Designing a nanobody against the protease Prp

The target is the ribosomal processing cysteine protease Prp from an Oscillospiraceae bacterium.

Target sequence: MITAVFYKKGSDFSGFRVSGHAGYDDHGFDIVCASVSSAVELTADLITDSFKFKAETEVADNAVTLKIAEISEENQKTASKIIEGLKVHLDFLGKSFERTIKTKISEV

Starting nanobody binder, numbered sequentially along the chain: DVQLVESGGGLVQPGGSLRLSCAASESVFKFNLMAWYRQGPGEQRELVAVIFSSGRRTYADSVKGRFTISRDNAKNMVYLLMSNLRPEDTAVYYCNRIFYGPWGQGTQVTVSS

A model of the two together, with the target as the first chain:
Amino acid sequence: MITAVFYKKGSDFSGFRVSGHAGYDDHGFDIVCASVSSAVELTADLITDSFKFKAETEVADNAVTLKIAEISEENQKTASKIIEGLKVHLDFLGKSFERTIKTKISEV
Amino acid sequence: DVQLVESGGGLVQPGGSLRLSCAASESVFKFNLMAWYRQGPGEQRELVAVIFSSGRRTYADSVKGRFTISRDNAKNMVYLLMSNLRPEDTAVYYCNRIFYGPWGQGTQVTVSS
């Protein structure tokens, strides 16, 4: 099971943590692994490389974590929408490939 | 099926250096976040470093500043350059696509005090 936790501060997403693995190695699970990997990479690159927003990416507790650092309120709204896009995409993947992805929101 | 083969482990003195290699059998690894993990005796496997296909890298706090992950997408290779090794770095090291379940045999790194 891949678990994706989306950190939310008020109405704005402030980060995410993606951990775990797709279950048994069968025909669908390599696609899920690659899809989640690609989506996480795109989201991180948009935030840090394209928009150049300050963010910390951490490797801890067997997870990849991204947290938005101190940025302007306007830029925080933009970053929030980018992270929301990742959540919407992973929600869709989890519906298409049952028992592979769990998403949740954590208020911070 | 993509196969990943770890190599380059061995016995090293504290403060020493090693470079681990991970060879992928197929080019599909190019589309994945690649990672190094380690498992010490009696411990759970922990994520050590992640490298993006773009070359962006992240590290566990315990290895930050001492380890460098890199990749060569043309050769389907991932590397872990370990420097200033400590006895606590003793573990079996595994390379994997992040979020992928199956594991290779790993490569043993032993840092003797």
């Amino acid at each position: 099971m891949i678990t994706a936790v989306f950190y939310k501060k008020g109405s704005d997403f402030s980060g995410f943590r993606v951990s775990g693995h797709a279950g048994y190695d069968d025909h669908g699970f390599d696609i899920v692994c690659a899809s989640v990997s690609s989506a996480v990479e795109l989201t991180a690159d948009l935030i840090t490389d394209s928009f150049k927003f300050k963010a910390e990416t951490e490797v801890a507790d067997n997870a990849v974590t991204l947290k938005i650092a101190e940025i302007s309120e306007e830029n925080q709204k933009t970053a929030s929408k980018i992270i929301e896009g990742l959540k919407v995409h992973l929600d869709f993947l989890g519906k298409s490939f049952e028992r592979t992805i769990k998403t949740k929101i954590s208020e911070v | 099926d993509v196969q990943l083969v770890e190599s380059g482990g061995g016995l090293v003195q504290p403060g020493g250096s090693l470079r681990l290699s991970c060879a992928a059998s197929e080019s599909v690894f190019k589309f994945n976040l690649m990672a190094w993990y380690r498992q010490g005796p009696g411990e759970q496997r922990e994520l050590v470093a992640v490298i993006f296909s773009s070359g962006r890298r992240t590290y566990a706090d315990s290895v930050k500043g001492r380890f460098t992950i890199s990749r060569d997408n043309a050769k389907n290779m991932v590397y872990l350059l370990m420097s200033n090794l400590r006895p606590e770095d003793t573990a079996v090291y595994y390379c994997n696509r992040i979020f992928y379940g199956p594991w290779g045999q790993g490569t043993q790194v032993t840092v003797s005090s």

All structures and binding effects here are computed predictions, not experimental measurements.

Q: Does the binder gain or lose affinity with Ile98Phe and Tyr100Trp?

A: It gains a great deal of predicted affinity, and this variant becomes the working design. In CDR3, Ile98 only grazes the target, whereas Phe98 rests against target Val18, Ser19, Ala63 and Val64, a largely nonpolar patch that plausibly suits a broad ring. Tyr100 hydrogen-bonds to target Asp30 and touches Cys33; Trp100 instead lies on target His21 and forms a backbone hydrogen bond with Ala22. Neither change can take the credit alone.

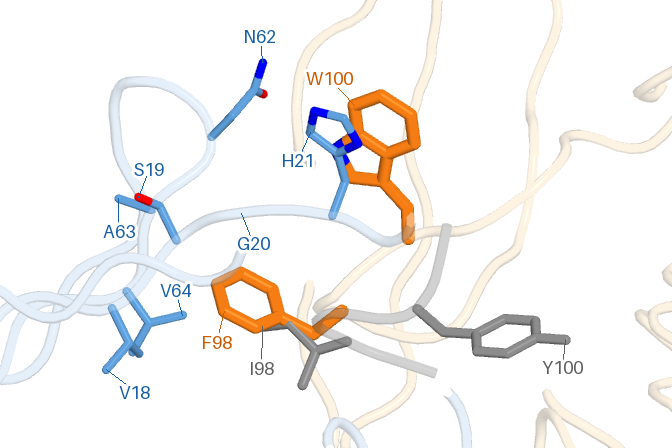
Ile98Phe and Tyr100Trp near target Val18, His21 and Val64, with old side chains gray, new ones orange and target residues blue. In every panel, a dashed line is a polar contact in that particular model; a bond that most other predictions lack is treated as absent in the text.

Q: Were the binder to carry Phe99Trp, how would it fare?

A: Likely far worse than the working design. Phe99 in CDR3 nestles among target Ile2, Val18, Ser19, Cys33 and Val36. With tryptophan, no reliable bound arrangement emerges, so a poorer fit in this mostly hydrophobic pocket is only an inference.

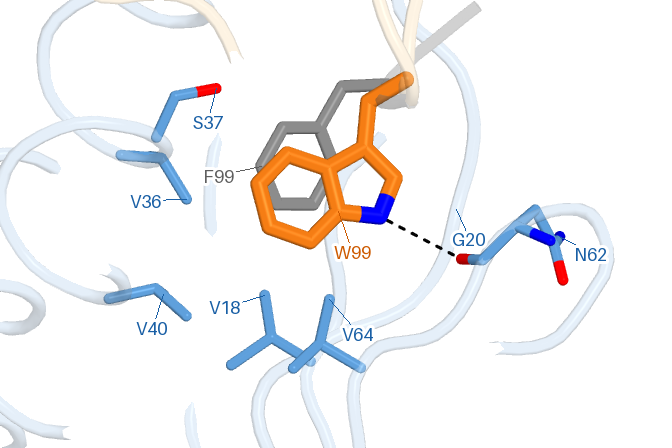
Phe99Trp near target Val18, Val36 and Ser37.

Q: Is Gly101Pro a gain or a loss for binding?

A: A large predicted loss. Gly101 in CDR3 hardly reaches the target. Proline adds contact with target His21 and Tyr24, but binder Trp100 loses its backbone bond to target Ala22. The rigid ring may deny the loop a shape that glycine allows.

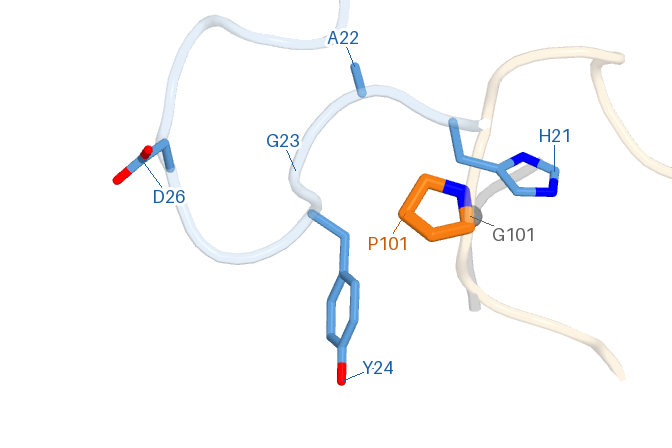
Gly101Pro near target His21, Ala22 and Tyr24.

Q: How do Asn32Thr and Leu33Phe change binding?

A: They sharply erode predicted binding. In CDR1, Asn32 hydrogen-bonds to the backbone of target Ala34, and the Leu33 backbone bonds to target Ser37. Both bonds disappear. Phe33 spreads across target Ser37, Val40 and Glu41, but the wider contact apparently does not compensate.

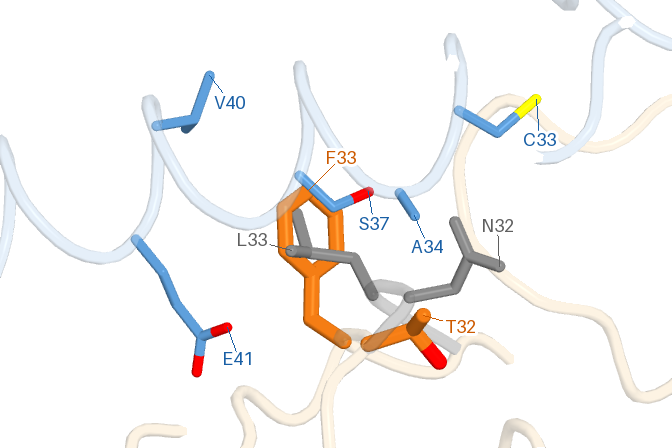
Asn32Thr and Leu33Phe near target Ala34, Ser37 and Glu41.

Q: Is binding increased, decreased or unchanged by Phe99Ile?

A: Greatly decreased, by prediction. Isoleucine keeps target Ile2, Cys33 and Val36 and adds His21, but no longer reaches Val18 or Ser19. Binder Leu33 also loses its bond to target Ser37. Being hydrophobic seems insufficient here; shape probably matters too.

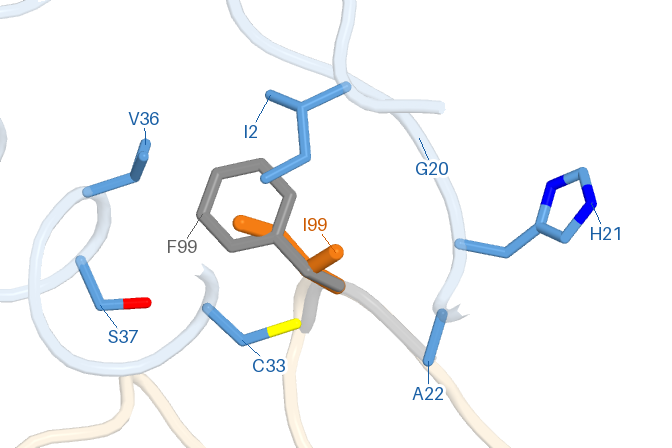
Phe99Ile near target Ile2, His21, Cys33 and Val36.

Q: Does pairing Phe99Trp with Gly101Arg gain or lose affinity?

A: It loses much of its predicted affinity. The variant cannot be placed reliably on the target, so there are no new contacts to compare with those of Phe99. Since Phe99Trp does as badly alone, the arginine's effect is unknown.

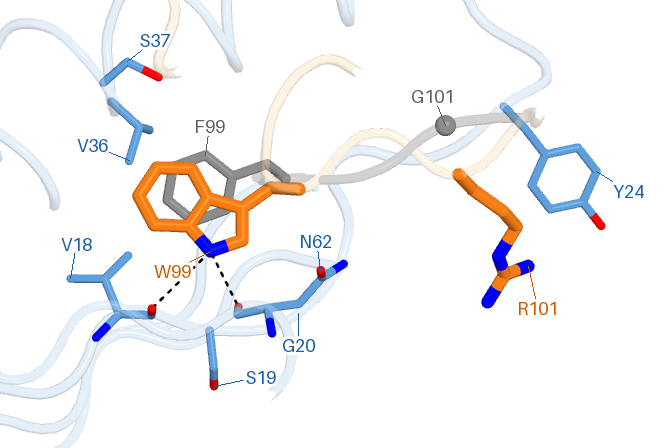
Phe99Trp and Gly101Arg near target Val18, Tyr24 and Val36.

Q: How would a binder carrying Val50Trp and Phe99Ser fare?

A: Likely far worse than the working design. Val50 in CDR2 touches target Val64, and Phe99 occupies its pocket; the variant has no trustworthy docked position. Tryptophan may crowd the first site and small, polar serine may underfill the second, but the effects cannot be separated.

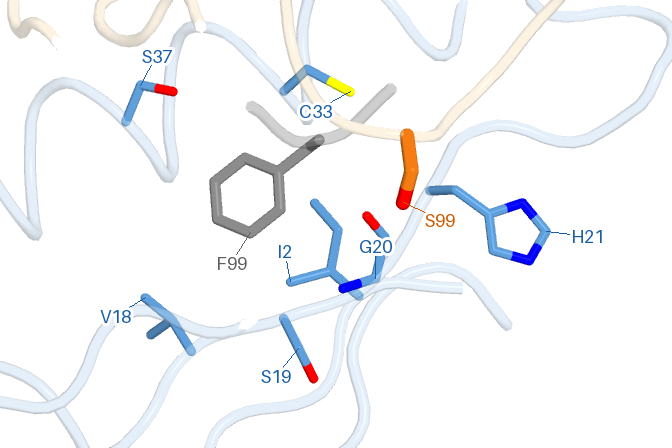
Phe99Ser, with the variant laid onto the earlier design's pose, near target Ile2, Val18 and Cys33.

Q: Would you call Trp100Leu a gain or a loss?

A: A loss, as modelled. Leucine still touches target His21, but the backbone bond to target Ala22 goes, as does one between binder Arg45 and target Asn62. The broad indole may steady the loop better than leucine can.

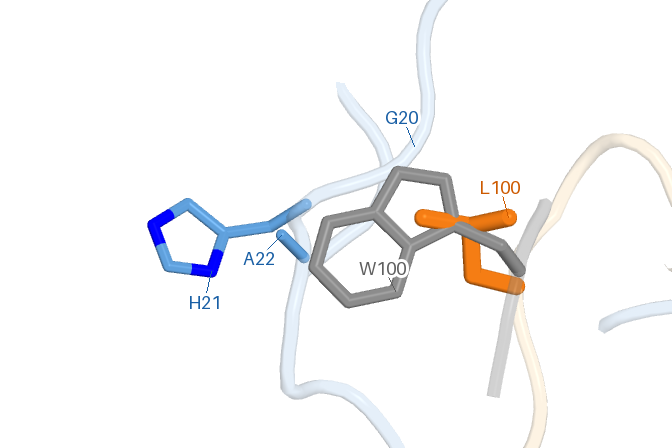
Trp100Leu near target Gly20, His21 and Ala22.

Q: What does Pro102Ile do to binding?

A: It erodes computed binding severely. Pro102 in CDR3 only brushes target Tyr24 and Asp26. Isoleucine settles against that tyrosine, but binder Phe98 leaves target Val18 and Ser19, and binder Trp100 leaves target His21. Proline may serve by holding these neighbours in position.

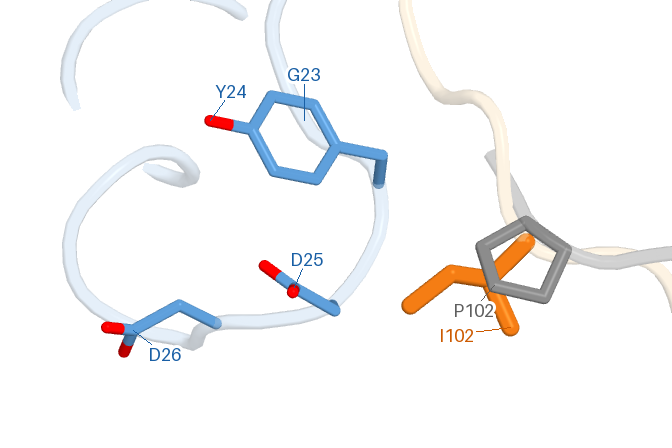
Pro102Ile near target Tyr24 and Asp26.

Q: How would you classify binding with Ser27Leu and Phe52Val?

A: Strongly decreased in the prediction. Ser27 in CDR1 scarcely meets target Asp30, while Phe52 in CDR2 leans on target Glu41. The variant yields no dependable complex. Losing the ring may matter, but contacts cannot assign the blame.

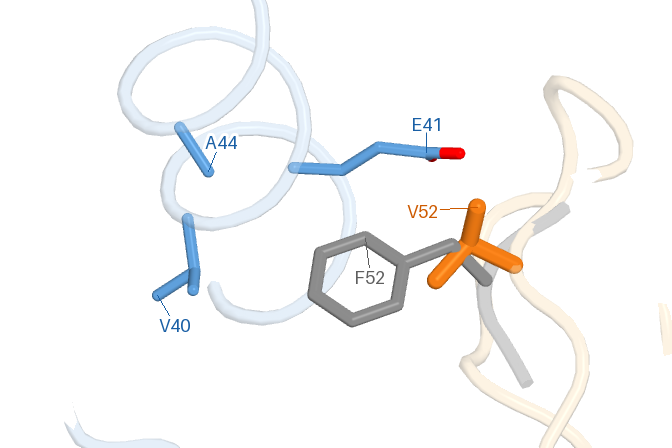
Phe52Val near target Val40, Glu41 and Ala44.

Q: Does the Ser54Arg variant gain or lose affinity?

A: It gains predicted affinity, and the change joins the working design. Ser54 in CDR2 hydrogen-bonds to target Glu41 through both backbone and side chain. Arginine keeps the backbone bond, lies along that glutamate and forms salt bridges with target Asp45 and Asp49, although binder Arg56 gives up its own bridge to the latter. A long, positive side chain seems well matched to this acidic helix.

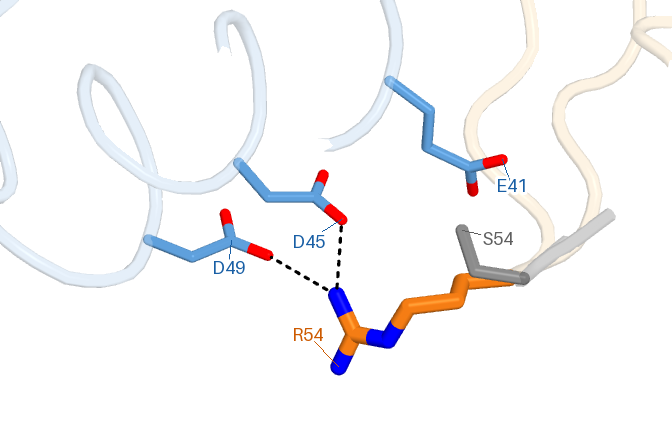
Ser54Arg near target Glu41, Asp45 and Asp49.

Q: Were the binder to carry Leu33Ile and Gly101Phe, how would it compare?

A: Likely far worse than the working design. Ile33 still touches target Ser37 but lacks leucine's backbone bond to it. Phe101 reaches target His21 and Tyr24, yet binder Arg45 and Leu47 lose hydrogen bonds to target Asn62, and binder Thr58 loses one to target Thr57. Such scattered losses suggest that the whole binder shifts.

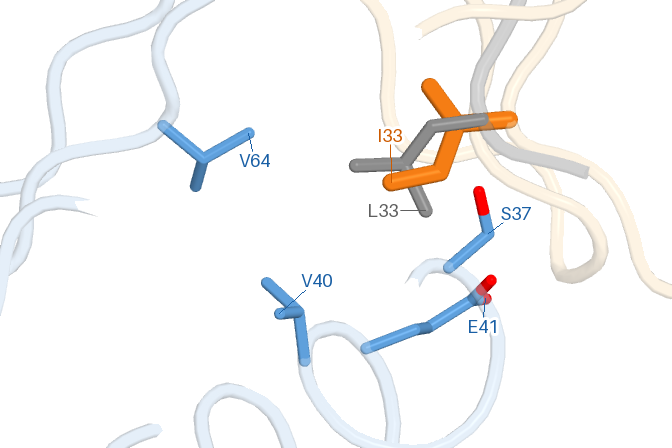
Leu33Ile near target Ser37, Val40 and Glu41.

Q: Are Arg54Pro and Gly101Ser together a gain or a loss?

A: A heavy predicted loss, with no convincing bound structure. Proline has neither the charge for the Arg54 bridges to target Asp45 and Asp49 nor a backbone NH to offer target Glu41. That could explain the result, though serine may also disturb the loop at Gly101, which merely skims target Phe29.

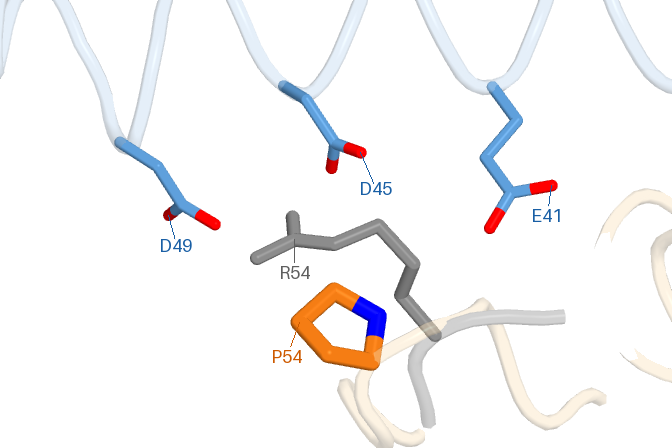
Arg54Pro near target Glu41, Asp45 and Asp49.

Q: How does Phe99Trp change binding now that the binder carries Arg54?

A: It again greatly erodes predicted binding. This time tryptophan touches the same pocket residues as phenylalanine and adds a hydrogen bond to target Ser37. However, binder Arg45 loses its bond to target Asn62, and binder Arg54 its bridge to target Asp49. The larger ring perhaps fits only at a cost elsewhere.

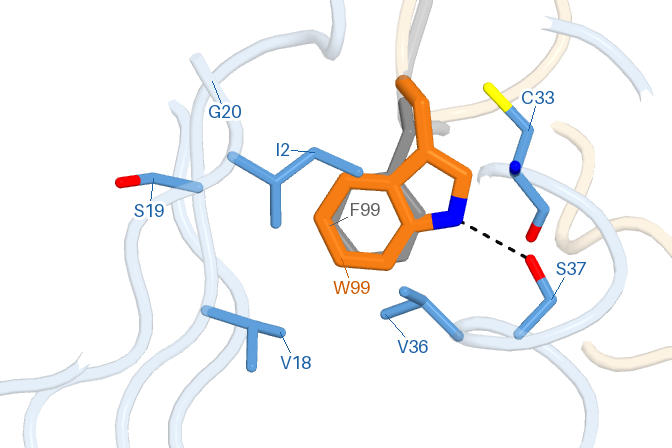
Phe99Trp near target Ile2, Val18, Val36 and Ser37.

Q: Do Ser53Gln and Phe99Gly leave binding increased, decreased or unchanged?

A: Decreased, by prediction. In CDR2, Gln53 keeps serine's backbone bond to target Glu41 but loses the side-chain bond, while Gly99 leaves the pocket unfilled. The contacts do not explain why this pair costs less than milder changes at binder position 99.

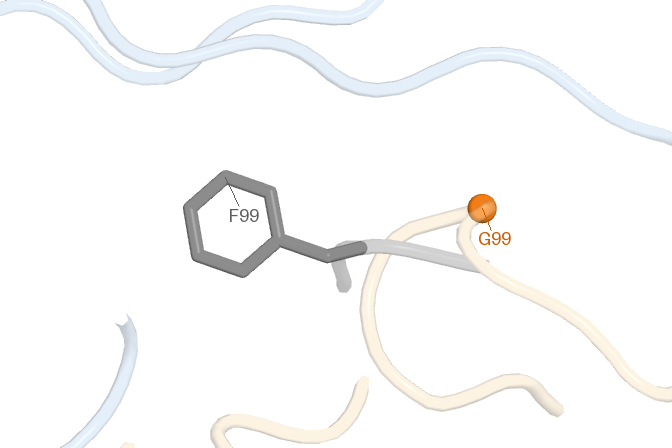
Phe99Gly, with the old binder laid onto the new pose and no target residue close enough to draw.

Q: Is affinity gained or lost with Phe31Met and Phe98Leu?

A: Predicted affinity is lost. Phe31 in CDR1 has only glancing contacts, and methionine makes no lasting ones. Leu98 retains target Val64 but gives up Val18, Ser19 and Ala63, and the CDR1 hydrogen bonds to target Ala34 and Ser37 vanish. Reduced coverage by leucine is a plausible cause, though it is not tested alone.

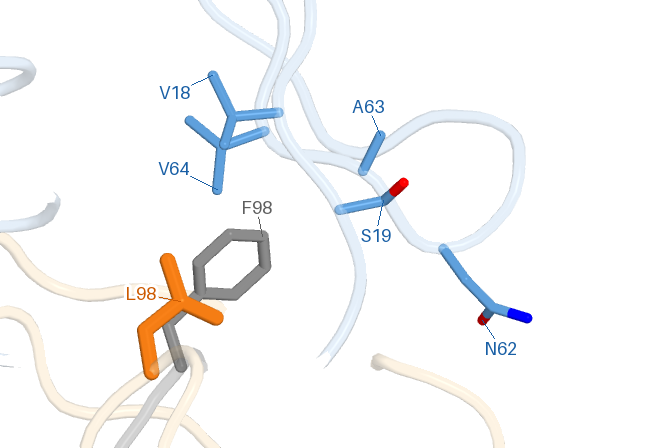
Phe98Leu near target Val18, Ser19, Ala63 and Val64.

Q: How would the binder fare with Phe31Gly and Ser53Thr?

A: Likely better than the working design, and both changes are kept. Gly31, like phenylalanine, only grazes target Ala34, Ser37 and Ser38. Thr53 preserves both of serine's hydrogen bonds to target Glu41 and now nestles against it, while binder Arg54 stops doing so. Threonine's extra methyl may help, as may shedding a little-used ring.

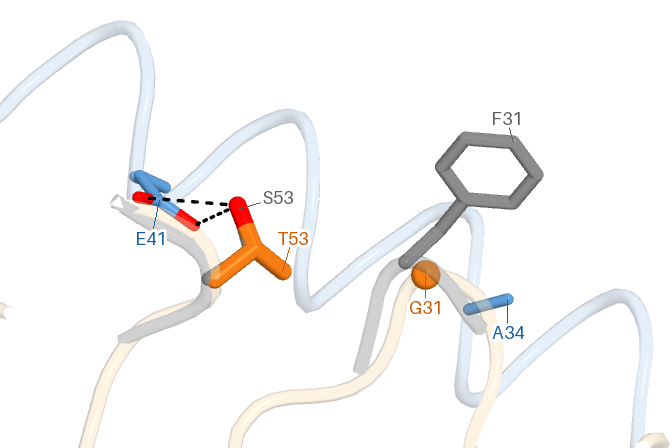
Phe31Gly and Ser53Thr near target Ala34 and Glu41.

Q: In your view, are Tyr59Arg and Pro102Ala a gain or a loss?

A: A large loss in modelled binding. Binder position 59 in CDR2 hardly meets target Val59 before or after, and neither Pro102 nor Ala102 holds a steady contact. Elsewhere, binder Arg56 parts from target Ala44, and binder Arg45 loses its bond to target Asn62. Local contacts offer no explanation; an indirect effect on loop shape is possible.

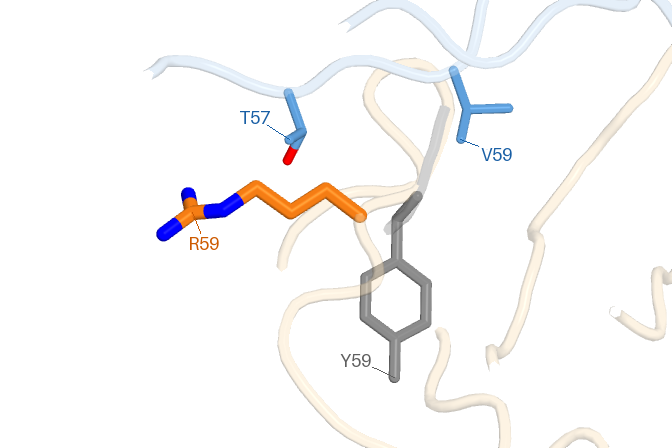
Tyr59Arg near target Thr57 and Val59.

The best design overall carries Phe31Gly, Ser53Thr, Ser54Arg, Ile98Phe and Tyr100Trp. It is predicted to bind far better than the starting nanobody, and its interface is modelled with confidence.

Final sequence: DVQLVESGGGLVQPGGSLRLSCAASESVFKGNLMAWYRQGPGEQRELVAVIFTRGRRTYADSVKGRFTISRDNAKNMVYLLMSNLRPEDTAVYYCNRFFWGPWGQGTQVTVSS

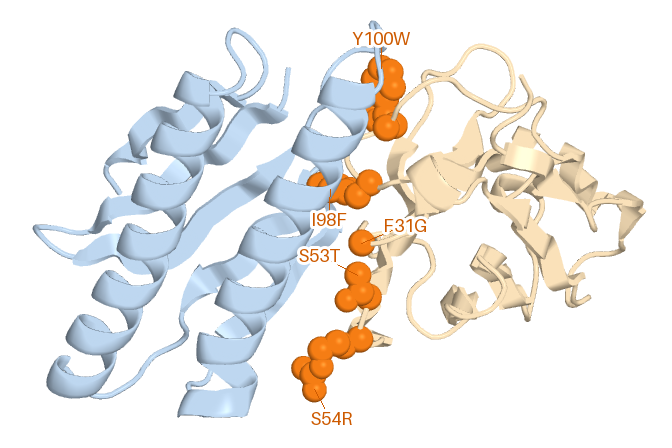
The final complex, with the target pale blue, the binder pale orange and side chains that differ from the start as orange spheres.

Against this target, the predictions favor an aromatic CDR3: Phe98 on the patch around target Val18 and Val64, Phe99 in the pocket lined by target Ile2, Val18, Cys33 and Val36, and Trp100 on target His21. In CDR2 they favor a small hydroxyl side chain at position 53 for target Glu41, with the binder's Phe52 ring alongside, and arginines at 54 and 56 facing the acidic helix that carries target Asp45 and Asp49. They also favor keeping the hydrogen bonds from binder Asn32 and Leu33 to target Ala34 and Ser37, from binder Thr58 to target Thr57, and from framework Arg45 and Leu47 to target Asn62.

The predictions disfavor both larger and smaller replacements for binder Phe99. Every variant that replaces binder Leu33, Gly101 or Pro102 also fares far worse, although several carry a second change. Above all, they disfavor added local contact that comes at the expense of established hydrogen bonds and aromatic packing across the interface.